The target is a glutaredoxin from Saprolegniaceae.

Target sequence: MSVYQRIQREIDTHTVMLYIKGTREAPEAGFSSQVVAVFRTLDVDFGVANLLECAELRQAIKDFSNWPTIPQIFIRGKFLGGSDTLLEMYKSGELERILGLSP

Starting nanobody, numbered sequentially along the chain: QVQLQESGGGLVQAGGSLRLSCAASGNFSGAYFYGWYRQAPGKEREFVAGISDAFTLYADSVKGRFTISRDNAKNTVYLQMNSLKPEDTAVYYCAALSSRPGKEYWGQGTQVTVSS

All structures and binding outcomes here are computed predictions, and none has been checked by experiment.

If Y32H is made, binding to the target is likely to be better. In the starting binder, Tyr32 of CDR1 lies against the target's Phe31, Asp84 and Leu87 and hydrogen bonds to Gln34 and Ser83. The smaller histidine keeps no lasting contact with the target, while the binder's Leu57 picks up target Val38. The lost contacts do not explain an improvement, although a smaller ring may let the rest of the binder settle more comfortably. Y32H is carried forward as the working design.

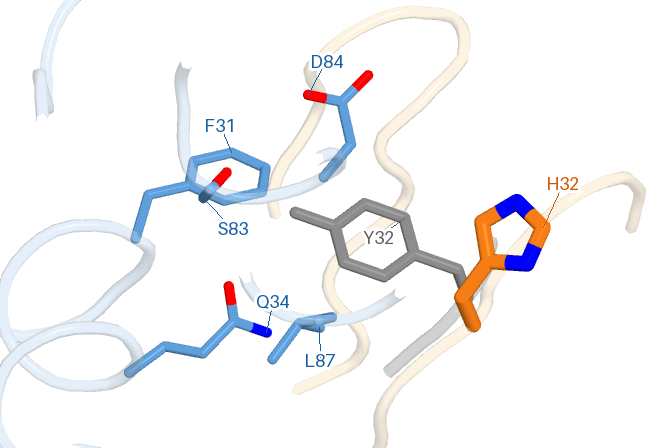
Y32H beside target Phe31, Gln34, Ser83, Asp84 and Leu87, with the old side chain in gray, the new one in orange and the target's residues in blue. Dashes in these pictures mark polar contacts in a single prediction; a bond that most other predictions lack is treated as absent in the text.

With variant L97I on the binder, predicted affinity falls sharply relative to the working design. Leu97, in CDR3, rests against the target's Gly30, Phe31 and Gln34. With isoleucine there, the binder cannot be placed reliably on the target, so there are no new contacts to compare. Isoleucine is as large and as hydrophobic as leucine but branches closer to the backbone, which suggests that shape matters at this site. Leu97 stays.

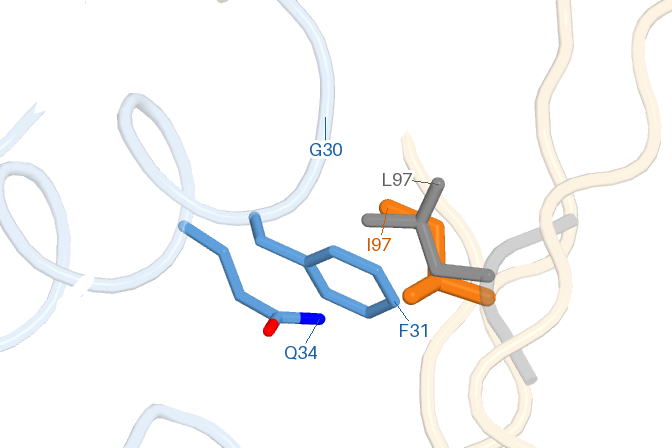
L97I with target Gly30, Phe31 and Gln34.

Under F33L+F55V, predicted affinity for the target goes down steeply. The binder's Phe33, in CDR1, contacts target Gln34, and Phe55, in CDR2, covers target Leu87, Tyr90 and Lys91. Both rings give way to smaller aliphatic groups, and the prediction yields no dependable arrangement of the complex. Lost packing surface is a possible cause, but this design cannot assign it to either position. Neither substitution is kept.

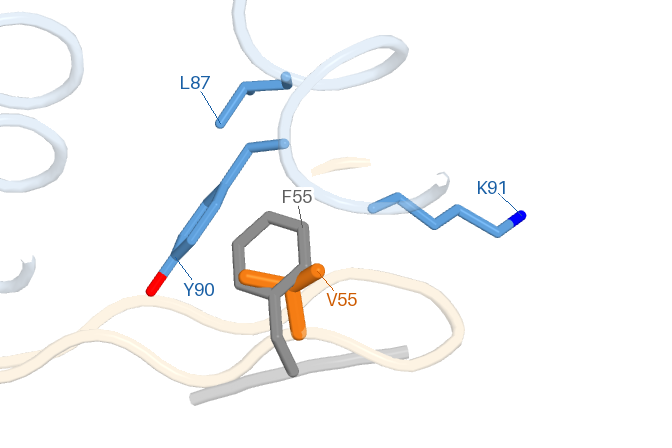
The F55V substitution of this pair, with target Leu87, Tyr90 and Lys91.

If A54W is made, binding is likely to be much poorer. Ala54 of CDR2 sets its methyl group against the target's Lys91. Tryptophan can lie favorably along a lysine side chain, but it needs far more room, and here no trustworthy binding mode emerges. The indole may be too bulky for this part of the loop. The working design keeps its alanine.

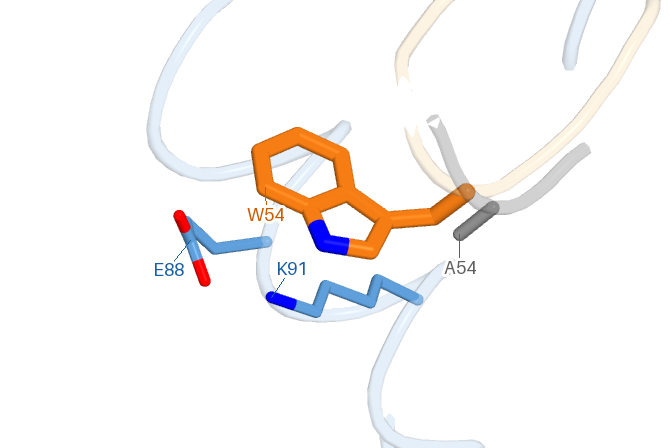
A54W with target Glu88 and Lys91.

Variant R100G has a predicted affinity matched to the working design. Arg100, in CDR3, only grazes the target's Asp84, whereas glycine hydrogen bonds to that residue through its backbone. Elsewhere, the binder's Glu104 loses its hydrogen bond to the backbone of target Phe31. The gain and loss may offset each other, and the arginine side chain seems to contribute little in this setting. The substitution is not adopted.

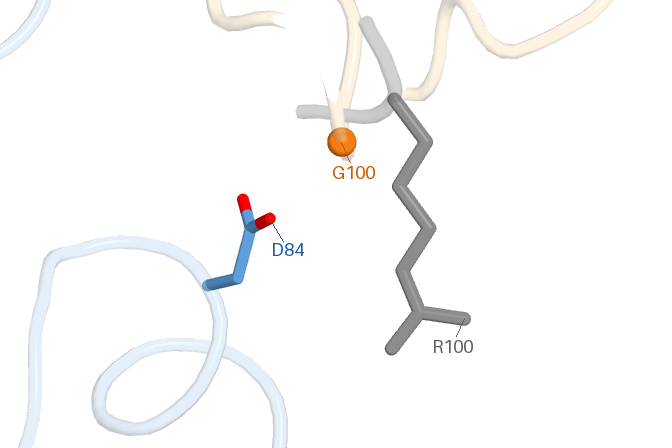
R100G with target Asp84.

Under S99G, predicted affinity holds steady. Ser99 of CDR3 sits against target Asp84, and the glycine that replaces it only brushes Asp84 and Phe31. Removing the side chain has no evident cost, so this small contact is probably a minor part of the interface. The working design is unchanged.

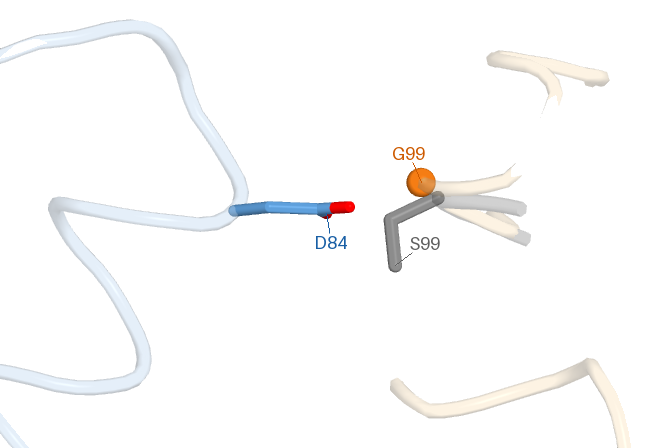
S99G with target Asp84.

If F55V is made alone, binding is likely to be comparable. Where the binder's Phe55 spans target Leu87, Tyr90 and Lys91, valine reaches only Tyr90. The salt bridge from binder Asp53 to Lys91 also goes, as does the contact of binder Leu57 with Tyr90, while framework Tyr37 gains a hydrogen bond to the backbone of target Gly30. Position 55 therefore appears not to need a ring, and the large drop with F33L+F55V points to F33L or to the combination. Phe55 is retained.

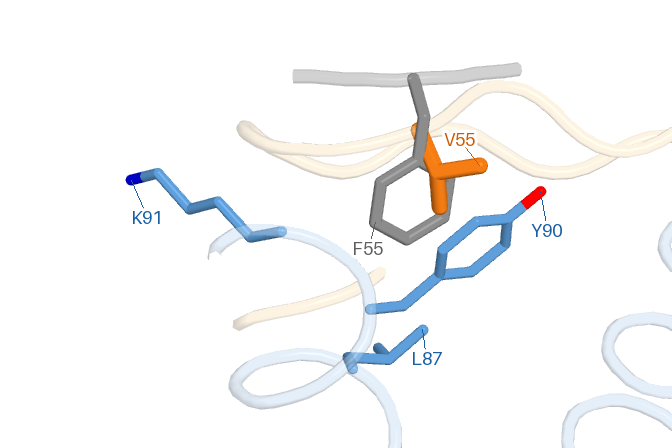
F55V with target Leu87, Tyr90 and Lys91.

With variant S52Y+F55I, predicted affinity increases relative to the working design. Ser52 of CDR2 has no persistent contact with the target, but tyrosine reaches the helix carrying Leu87 and Glu88, lying against both and hydrogen bonding to Glu88. Ile55 keeps the phenylalanine's contacts with target Tyr90 and Lys91 and gives up Leu87. Tyrosine seems suited to this mixed surface, with a ring for the leucine and a hydroxyl for the carboxylate.

The surroundings shift too. Binder Asp53 now lies along target Lys91 as Ala54 leaves it, binder Tyr37 hydrogen bonds to the backbone of target Gly30, and the backbone of binder Tyr58 bonds to target Thr41. Binder Glu104 loses its bond to the backbone of target Phe31. Neither substitution is tested alone, so the gain belongs to the pair, and both enter the working design.

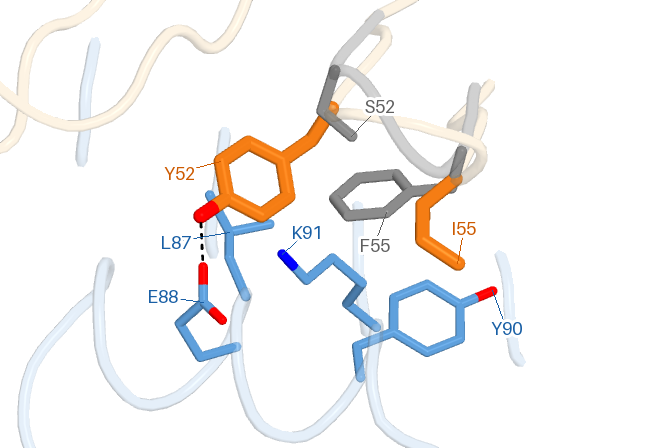
S52Y+F55I with target Leu87, Glu88, Tyr90 and Lys91.

Under L97W, predicted affinity stays about level. Tryptophan keeps the CDR3 leucine's contacts with target Gly30 and Phe31 but not with Gln34. Other binder contacts lapse as well: Arg45 with target Ala29, Ser99 with Asp84, and Glu104 with Phe31. The broad indole may make up for these losses with its own packing, without any net benefit. Leu97 remains.

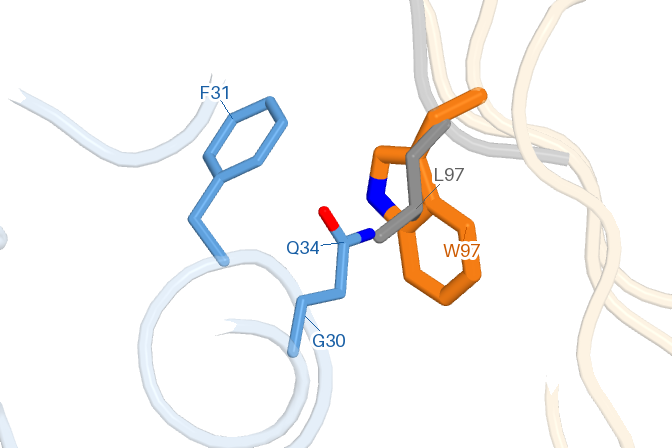
L97W with target Gly30, Phe31 and Gln34.

If D53A is made, binding is likely to be much the same. Asp53 of CDR2 both touches the target's Lys91 and forms a salt bridge with it. Alanine preserves the touch and removes the charge pairing. Salt bridges near solvent often give little net energy, because both partners interact well with water, and that may be the case here. The working design keeps Asp53.

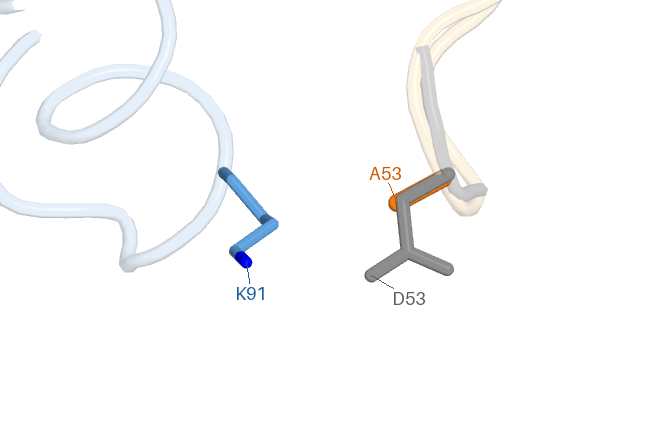
D53A with target Lys91.

Variant L97I, now made on the working design that includes Tyr52 and Ile55, shows decreased predicted affinity. This time the complex can be modelled, with Ile97 contacting target Gly30 and Phe31 but missing the Gln34 that leucine reaches. That loss cannot be the whole explanation, since tryptophan also misses Gln34 and is tolerated. A reading that fits all the variants is that this CDR3 position dislikes branching next to the backbone, which isoleucine has and leucine and tryptophan lack. The substitution is set aside.

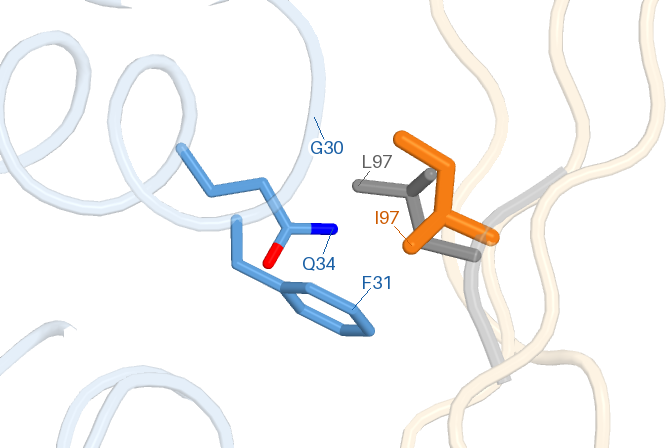
L97I in the binder carrying Tyr52 and Ile55, with target Gly30, Phe31 and Gln34.

Under G102Q, predicted affinity goes up. Gly102 of CDR3 makes only glancing contact with target Phe31. Glutamine extends along Phe31 and Thr69 and hydrogen bonds to the backbone of Ile70, drawing another target loop into the interface. Its methylene groups supply packing surface and its amide can pair with an exposed peptide group, which plausibly outweighs the loss of a hydrogen bond from framework Lys63 to the backbone of target Arg40. G102Q joins the working design.

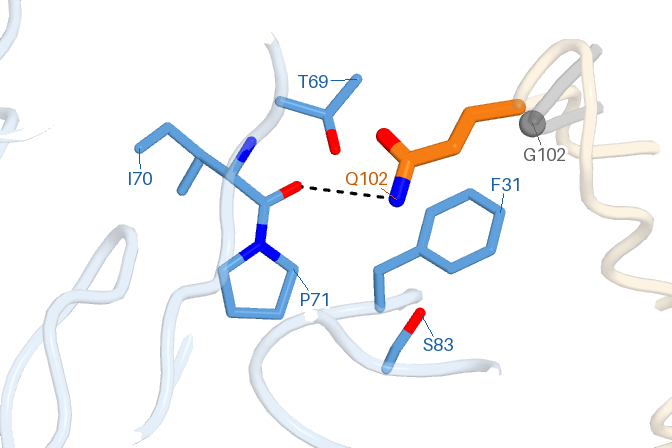
G102Q with target Phe31, Thr69, Ile70, Pro71 and Ser83.

If S99N is made, binding is likely to be comparable. Asparagine keeps the CDR3 serine's contact with target Asp84 and adds a hydrogen bond to Ser83. The new bond may do no more than replace bonds to water. Together with the glycine result, this suggests that position 99 is permissive among small residues. Ser99 stays.

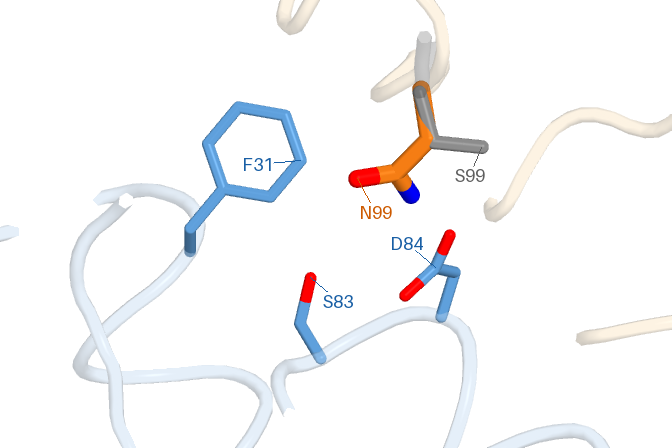
S99N with target Phe31, Ser83 and Asp84.

Variant F33Q+R100K matches the working design in predicted affinity. By now, Phe33 of CDR1 contacts target Leu87 as well as Gln34, and Arg100 of CDR3 forms a salt bridge with target Asp84. Gln33 still touches Leu87 and hydrogen bonds to Gln34, while Lys100 makes only faint contact with Asp84. Binder Tyr37 gains packing against target Gly30. The pair may balance a gain against a loss, or both changes may matter little. Neither is carried forward.

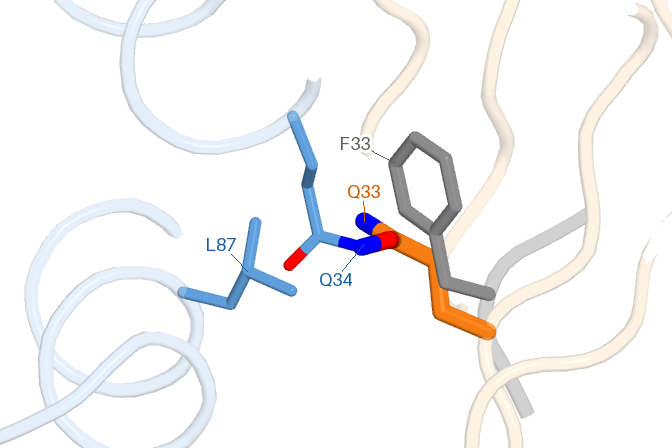
The F33Q substitution of this pair, with target Gln34 and Leu87.

Under L57Q, predicted affinity drops steeply. Leu57 of CDR2 nestles among the target's Ala37, Val38, Thr41 and Tyr90, a largely nonpolar patch on its helices. Glutamine holds on to Ala37 and Val38 but loses Thr41 and Tyr90, and it forms no hydrogen bond in return. The likely penalty is poorer packing combined with a polar amide left without a partner. Leu57 is kept.

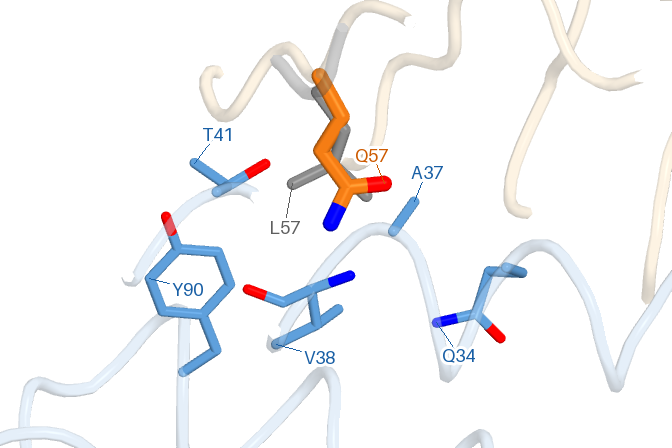
L57Q with target Gln34, Ala37, Val38, Thr41 and Tyr90.

If F33K is made, binding is likely to be about the same. The lysine keeps the CDR1 phenylalanine's contacts with target Gln34 and Leu87 and adds a salt bridge to Asp84. Binder Arg100 loses its own bridge to Asp84, so the charge pair seems merely to change hands. Binder Ser99 gains a hydrogen bond to Asp84, and Tyr37 gains packing against target Gly30 while losing its bond to Ser33. An aromatic ring appears dispensable at position 33 in this setting, but the working design keeps Phe33.

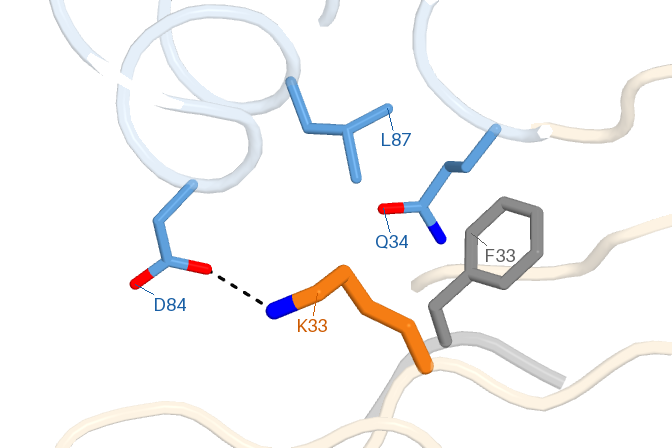
F33K with target Gln34, Asp84 and Leu87.

With variant L57F, predicted affinity is level with the working design. Phenylalanine keeps the CDR2 leucine's contacts with target Ala37, Val38, Thr41 and Tyr90 and also reaches Leu87. Set beside the glutamine result, this suggests that the patch needs hydrophobic cover and that leucine already provides enough. The substitution is not adopted.

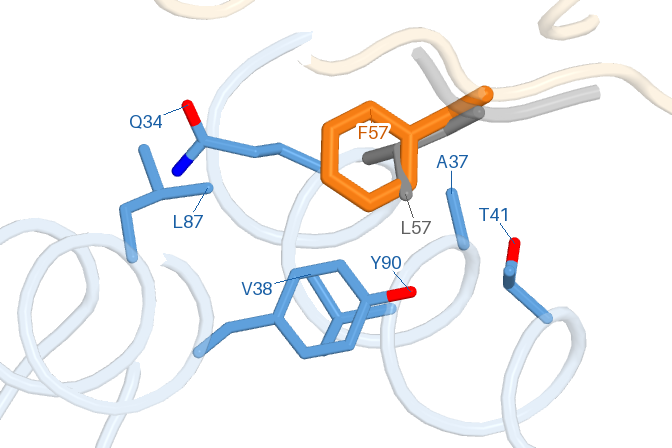
L57F with target Gln34, Ala37, Val38, Thr41, Leu87 and Tyr90.

The best design overall carries Y32H+S52Y+F55I+G102Q. Its predicted binding is far better than that of the starting nanobody, and its interface is modelled with confidence.

Final sequence: QVQLQESGGGLVQAGGSLRLSCAASGNFSGAHFYGWYRQAPGKEREFVAGIYDAITLYADSVKGRFTISRDNAKNTVYLQMNSLKPEDTAVYYCAALSSRPQKEYWGQGTQVTVSS

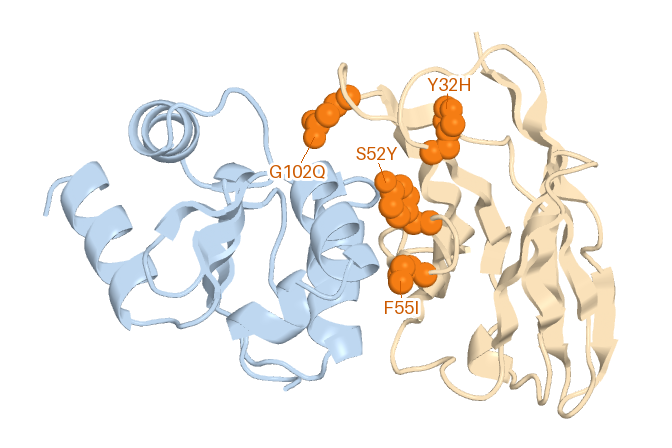
The whole final complex, with the target in pale blue, the binder in pale orange and the side chains that differ from the start as orange spheres.

The predictions favor a binder that covers this target's nonpolar patches with well-fitted side chains. Binder position 57 needs a hydrophobic residue, leucine or phenylalanine, over target Ala37, Val38, Thr41 and Tyr90. Position 97 takes leucine or tryptophan against target Gly30 and Phe31. Tyr52 and Ile55 are favored as a pair along the helix bearing target Leu87, Glu88, Tyr90 and Lys91. Glutamine is preferred to glycine at 102, where it reaches target Phe31, Thr69 and the Ile70 backbone, and histidine is preferred to tyrosine at 32 despite its lack of contacts. Framework Tyr37, Arg45, Phe47 and Trp106 complete the modelled interface around target Ala29, Gly30, Ser33 and Ala37, though none is varied here.

Binder positions 53, 99 and 100 tolerate the changes tried, and position 33 accepts lysine, or glutamine alongside Lys100. Individual salt bridges to target Asp84 and Lys91 appear to count for little. The predictions disfavor a polar amide at 57, isoleucine's early branch at 97, the bulk of tryptophan at 54, and leucine at 33 combined with valine at 55.